# Shaping a minibinder for a bacterial DUF2188 protein

The target is a bacterial DUF2188 domain-containing protein: MSAAYVEHRPISSDKNAATDHHVVIVNGASVGGKFDTQREAKDYACKEGYHPVHVARERHLQNRDIPDHWRKDPC

The starting design is a minibinder of 94 residues: SKEEKKLVNKIFKALLKIVKDGFGKGKSADEIEDELNQAADDLTLKEAKGDKKLRKKIQKKLGIDKLYKIIEKAEKNPKDYKFNEEELEDFEED

The two are predicted to dock like this:
Amino acid sequence: MSAAYVEHRPISSDKNAATDHHVVIVNGASVGGKFDTQREAKDYACKEGYHPVHVARERHLQNRDIPDHWRKDPC
Amino acid sequence: SKEEKKLVNKIFKALLKIVKDGFGKGKSADEIEDELNQAADDLTLKEAKGDKKLRKKIQKKLGIDKLYKIIEKAEKNPKDYKFNEEELEDFEED
């Protein structure tokens, strides 16, 4: 049972940076390729059975060691 | 740029309605934030009609961080779920 993180790409410290695509990170590596929307990436992670699924709350805050950067999706 | 502003405002108003309706239905801040993030992606993708540069321009101007601040403020004071939409128009001005 592996946790997944739905993240914005490219990585940026700018809260206003545009998101090109989303990725699903499991054990430090992307799975499932690139997703156009956060919802598509989250749905993929849920469908694959990853748990918990973490979704970035904000564009520029994606440190996996900081719980407040994420919200848990109940799938 | 004038047409871009119209699209940004259209999307922002739709996102604002999601926030207002969510609090009106008693949804948690986390639920509203999730719906907001998903709707922002969906609406921006839809309105850009496959133009990736336009999509990115809309994303940068959308001001969704302002909506996150409103959600946070309302969470601390649940009785203040009535938003002042005139105040939010100031967030849309350049």

The site on the target includes helix residues Q38 and R39, strand residues D20, H22, R71 and D73, and loops carrying K15, N16, A18, T19, D36, T37 and R57 through H60. All structures and outcomes here are computed, and none comes from an experiment.

The starting design has no reliably predicted position on the target. Each step modifies the best design so far and is judged against it.

## Helix 2 and the target's arginines

Q: Step 1 makes two replacements in binder helix 2, Q38D and L45V. What do an added negative charge and a smaller hydrophobic side chain do?

A: They are predicted to diminish binding. Neither design has a trustworthy placement, so contacts cannot tell us why.

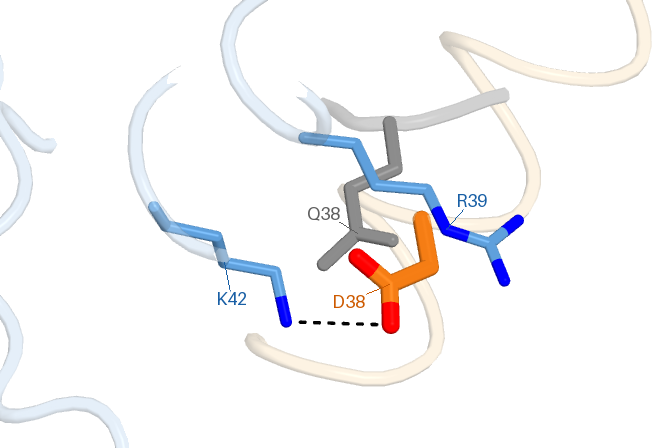
Binder Q38D near target R39 and K42, with the old side chain gray, the new one orange and target residues blue. Each close-up shows one of several predicted models, with close polar atoms joined by dashes; the text follows the consensus of the predictions, so the two can differ.

Q: Step 2 removes one acid from helix 2 with D30S and reverses another's charge with D42K. How does a more positive helix fare?

A: It comes out behind in the prediction. Losing acids may suit an arginine-bearing site poorly, but there is no dependable complex to check.

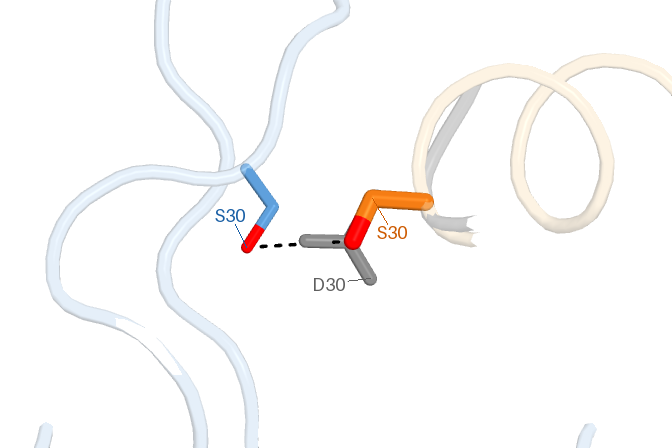
Binder D30S near the target's own S30, with the old binder laid onto the new pose.

Q: What if D30S is paired with E33M, a nonpolar replacement one helical turn along, in step 3?

A: The modelled interaction gets weaker. Placement remains uncertain, and we keep the starting design.

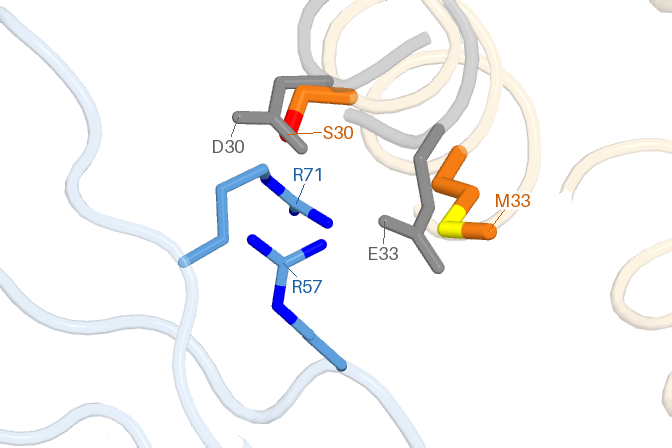
Binder D30S and E33M with target R57 and R71.

Q: Step 4 is D42E, which keeps the charge and adds one methylene group. Does it matter?

A: The modelled interface improves, and D42E is carried forward. The binder now has a credible placement, with E42 lying against target R39 and forming a salt bridge to it. Glutamate's longer reach probably helps the charges meet.

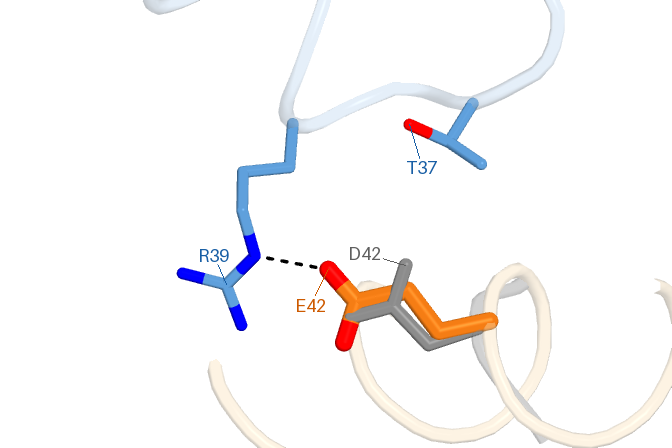
Binder D42E beside target T37 and R39.

Q: With E42 in place, what does E33M do alone in step 5?

A: It is predicted to be harmful. Binder E33 only grazes target R57, yet with methionine the placement becomes uncertain. So faint a contact explains little.

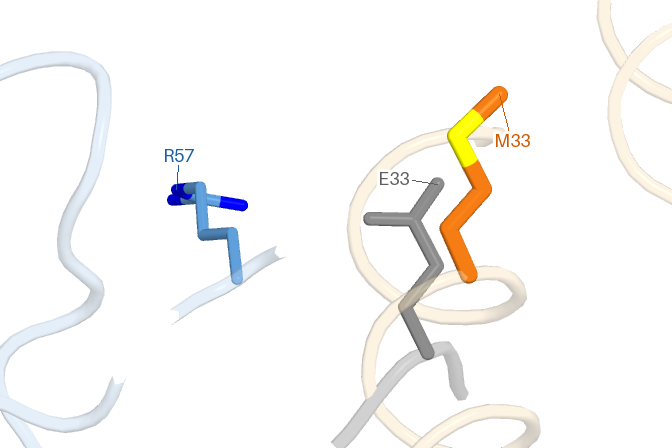
Binder E33M near target R57.

Q: Step 6 turns two helix 2 acids hydrophobic, with E33V and D41L. What would you expect?

A: The modelled interface deteriorates sharply, and no reliable arrangement remains. Binder D41 normally rests on target T37 and hydrogen bonds to target H22 and the backbone of Q38. Leucine's side chain cannot make those bonds, a likely cost, though E33V may contribute.

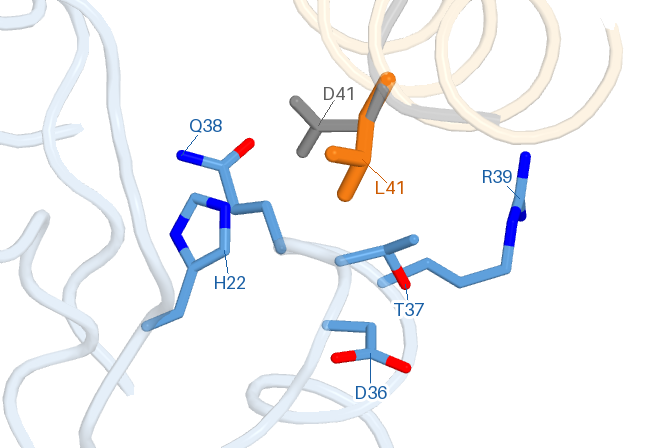
Binder D41L among target H22, T37 and Q38, with the variant laid onto the earlier design's pose.

Q: How about Q38D in helix 2 with Q59A in helix 3, for step 7?

A: The pair is predicted to diminish binding. Beforehand, binder Q38 lies against target Q38 and R39, while binder Q59 hydrogen bonds to the backbone of target T19. Shorter side chains may forfeit these contacts, but the variant cannot be placed with confidence.

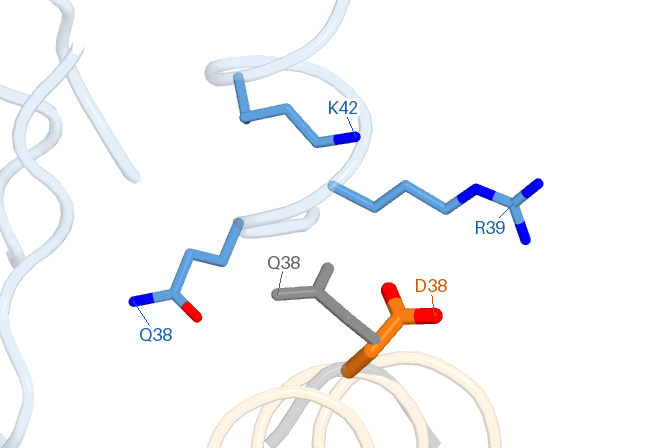
Binder Q38D facing target Q38, R39 and K42.

Q: Step 8 takes D30S by itself. Can serine stand in for aspartate?

A: Serine comes out behind in the prediction. Binder D30 forms a salt bridge with target R57 at this stage, and losing that charge pair may be why the placement becomes doubtful.

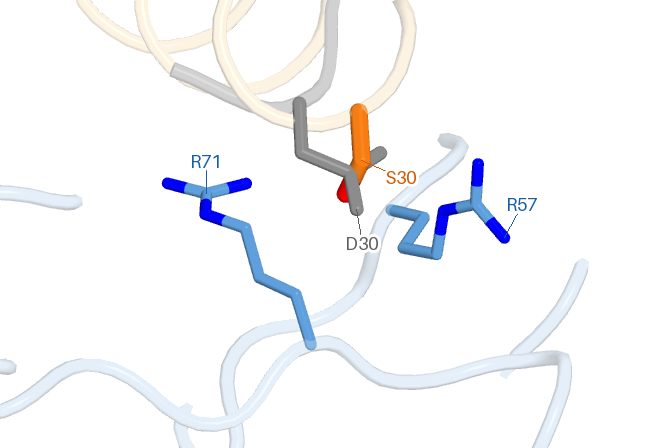
Binder D30S beside target R57 and R71.

Q: Step 9 brings Q38M and T44S to helix 2. What follows from two replacements that leave the charge alone?

A: The modelled interaction gets much stronger, and both join the best design so far. Binder M38 nestles against target Q38 and R39, as glutamine did, while position 44 makes no lasting target contact either way. Binder D34 gains a salt bridge with target R57 and binder L45 meets target D36, although binder Y68 leaves target E58.

Methionine plausibly fits the nonpolar stems of its two neighbours better, but neither replacement is tested alone.

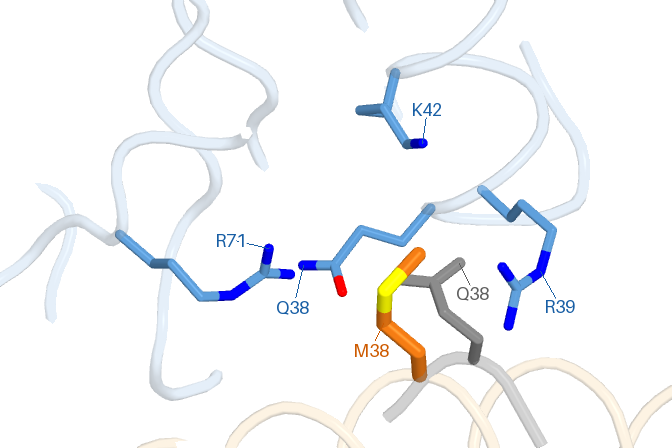
Binder Q38M with target Q38, R39, K42 and R71.

## Helices 2 and 3, and an outlying loop

Q: Step 10 combines I32L in helix 2 with R55F in helix 3. How does the binder respond?

A: It falls far behind in the prediction and loses its defined placement. Binder I32 has no persistent target contact, whereas R55 hydrogen bonds to the backbone of target D36. A phenyl ring cannot donate that bond, which makes R55F the likelier cause, though I32L could disturb the binder's own packing.

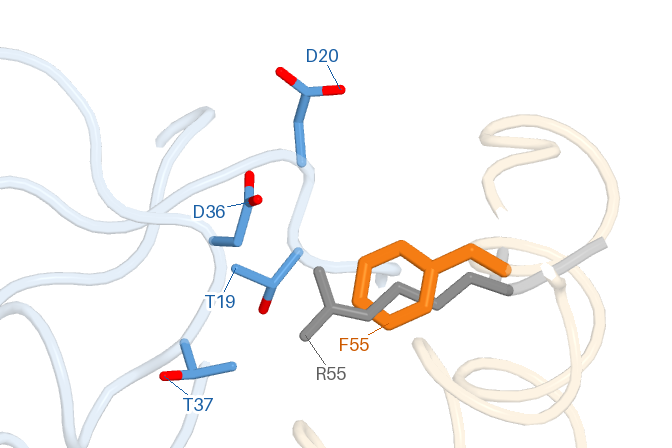
Binder R55F near target T19, D20, D36 and T37.

Q: What happens when step 11 neutralizes adjacent acids with D41N and E42M?

A: Predicted binding drops steeply, and the placement becomes unreliable. Binder D41 bonds to target H22 and the Q38 backbone, while binder E42 lies across target T37 and R39, pairing with the arginine's charge. Methionine cannot keep that salt bridge, which is probably part of the cost.

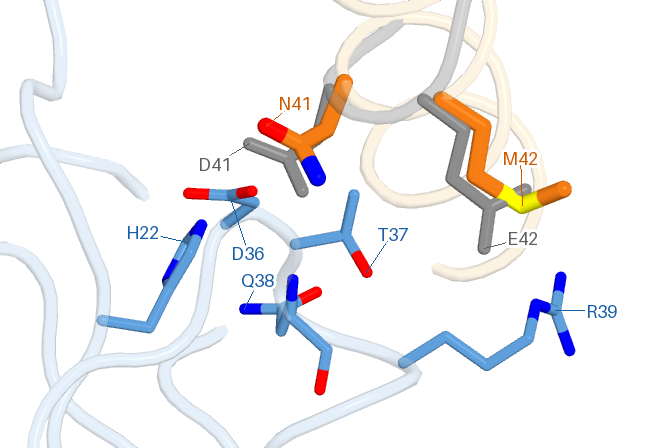
Binder D41N and E42M near target H22, T37, Q38 and R39, with the variant laid onto the earlier design's pose.

Q: Step 12 removes a positive charge from a binder loop with K82N. Which way does it go?

A: It is predicted to be harmless, with no clear gain. Neither side chain engages the target consistently, and the best design so far keeps K82.

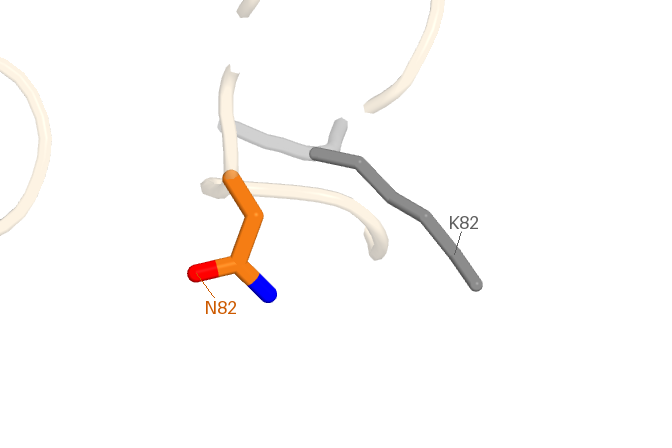
Binder K82N, with the old binder laid onto the new pose and no target residue near enough to draw.

Q: In step 13, D41N returns alongside D34L. Does this pairing suit the site?

A: The modelled interface deteriorates greatly. Binder N41 keeps the hydrogen bonds to target H22 and the Q38 backbone. Binder L34, however, trades salt bridges with target R57 and R71 for packing against V55, R71 and D73.

Binder E33 picks up a salt bridge to target R71, and binder M38 reaches target K42 and V55. Apparently these additions do not repay the lost charges.

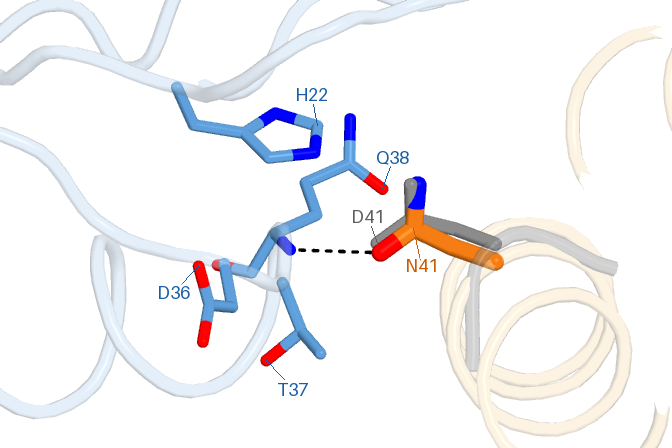
Binder D41N with target H22, D36, T37 and Q38.

Q: Step 14 sets an acid beside target R39 with M38D and makes helix 3 less polar with Q59L. What is your guess?

A: The modelled interaction gets much weaker. Binder D38 forms salt bridges with target R39 and K42 but loses touch with target Q38. Binder L59 still meets target A18, without glutamine's bond to the T19 backbone.

Binder D34 also swaps target R57 for K42 and approaches the like-charged target D73. Binder E33 takes up R57, while binder N37 loses its bond to that arginine's backbone. New salt bridges, it seems, can come at the expense of the surrounding network.

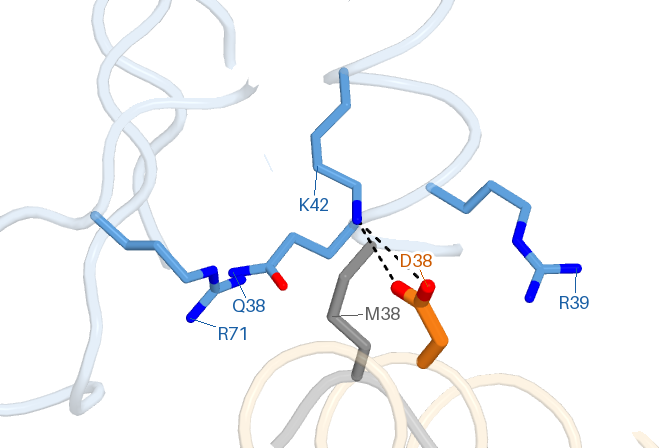
Binder M38D facing target Q38, R39, K42 and R71.

## The flanking helices and the target's loops

Q: Step 15 joins E33M to I64F, which puts an aromatic ring in helix 4. What results?

A: The pair is predicted to boost binding, and both are carried forward. Neither old residue holds a regular target contact. Now binder F64 lies against target K15 and E58, and its backbone hydrogen bonds to target N16 and the K15 backbone. Binder D65 gains bonds to target N16, and binder N37 to target E58, while binder L45 leaves target D36.

Binder M33 merely brushes target E58, and E33M came out behind in step 5. The ring therefore seems the likelier contributor, perhaps by seating helix 4 against the loop, but I64F is never isolated.

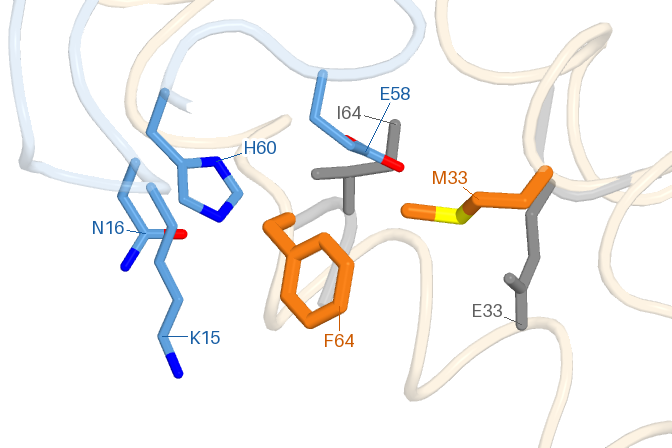
Binder I64F and E33M with target K15, N16, E58 and H60, the old binder laid onto the new pose.

Q: How do D30S and K82N behave together on this new background, in step 16?

A: They are predicted to be very harmful. Binder D30 has no stable target partner by now, S30 only skims target R57, and position 82 stays unengaged. Yet binder N37 loses its bond to target E58, and binder F64 loses its packing with target K15 and its bond to N16. An indirect shift in seating may be responsible.

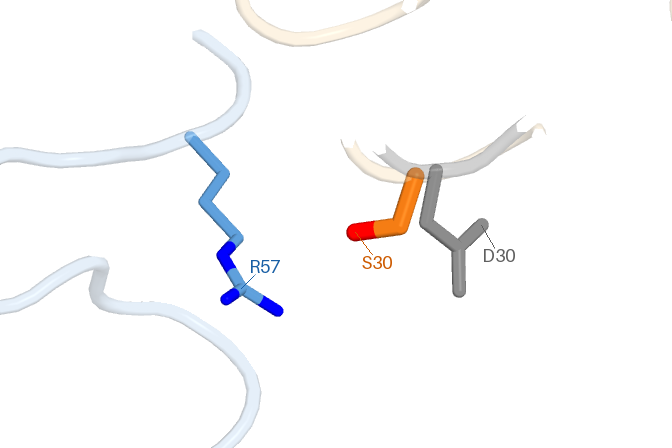
Binder D30S near target R57.

Q: Step 17 gives a helix 1 glycine a long, charged side chain. What does G24K do?

A: It comes out behind in the prediction. Neither residue makes sustained contact with the target, so the interface offers no explanation.

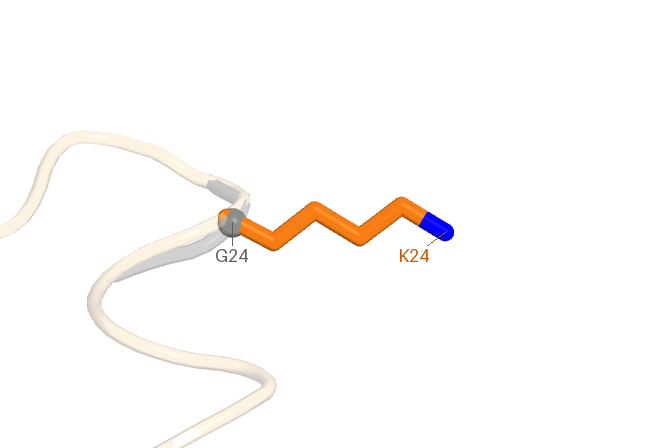
Binder G24K, with no target residue close enough to draw.

Q: And a lysine earlier in helix 1, N9K, in step 18?

A: This is predicted to diminish binding greatly. Position 9 has no regular target partner before or after, and binder L45 regains contact with target D36. Neither observation accounts for the loss.

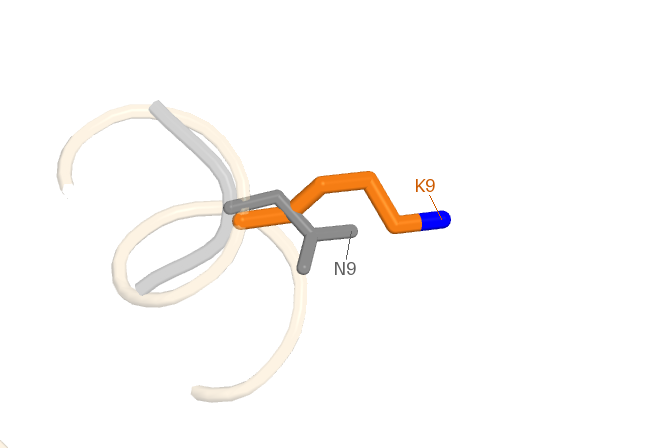
Binder N9K, with no target residue within drawing distance.

Q: Step 19 lengthens a helix 2 acid with D34E and trims a helix 3 side chain with L62A. How does that fare?

A: The modelled interaction gets far weaker. Binder E34 forms its salt bridge with target R71 instead of R57, which passes to binder D30. Binder A62 lacks the bond that the L62 backbone makes to target R59. Despite some added packing by binder M38 and L45, binder N37 and F64 lose the same contacts as in step 16. Either replacement could be unseating the binder from the loops.

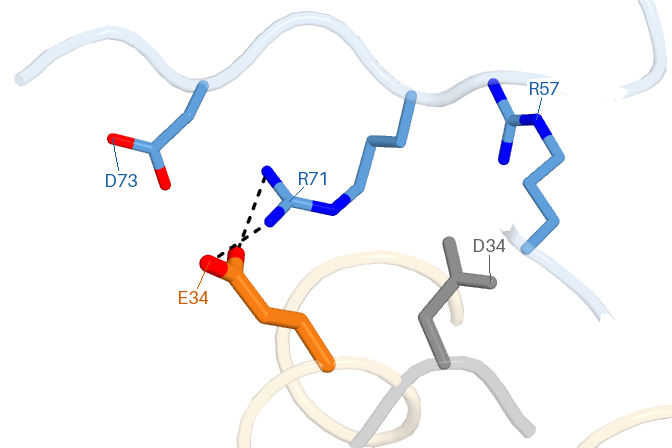
Binder D34E with target R57, R71 and D73.

## The whole interface

The best design overall comes from step 15 and carries E33M, Q38M, D42E, T44S and I64F. It comes out far ahead of the start in the prediction, with a confidently modelled interface.

Its sequence is: SKEEKKLVNKIFKALLKIVKDGFGKGKSADEIMDELNMAADELSLKEAKGDKKLRKKIQKKLGFDKLYKIIEKAEKNPKDYKFNEEELEDFEED

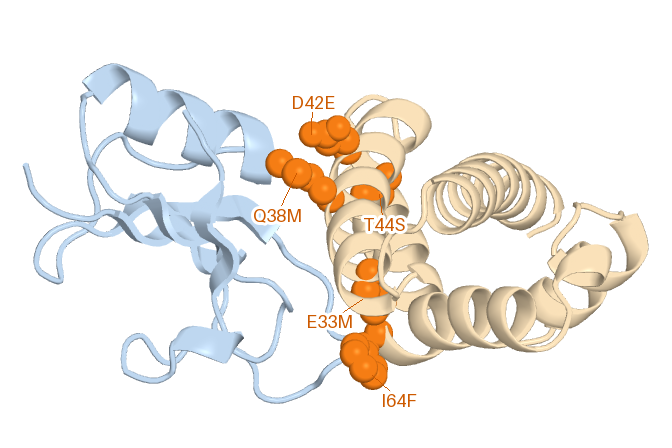
The final complex, with the target pale blue, the binder pale orange and side chains that differ from the start as orange spheres.

What does this target want from a binder? Along helix 2, the predictions favor precisely placed acids: aspartate at 34 for target R57, aspartate at 41 for target H22 and the Q38 backbone, and the longer glutamate at 42 for target R39. Among them, binder M38 offers R39 a flexible nonpolar surface, and binder N37 bonds to target E58 and the R57 backbone.

In helix 3, the favored design keeps hydrogen-bonding side chains, R55 and Q59, for the target backbone at D36 and T19. It also keeps L62, whose backbone bonds to target R59. In helix 4, aromatic F64 and acidic D65 engage target K15 and N16. Of these preferences, only glutamate at 42 rests on a single replacement; the rest are inferred from paired replacements or contacts alone.

The predictions argue against making the central acids hydrophobic, putting aspartate at binder position 38, or removing side chains that bond to the target's backbone. They also favor leaving binder N9, G24 and D30 alone, even though none has a lasting target contact in the final model.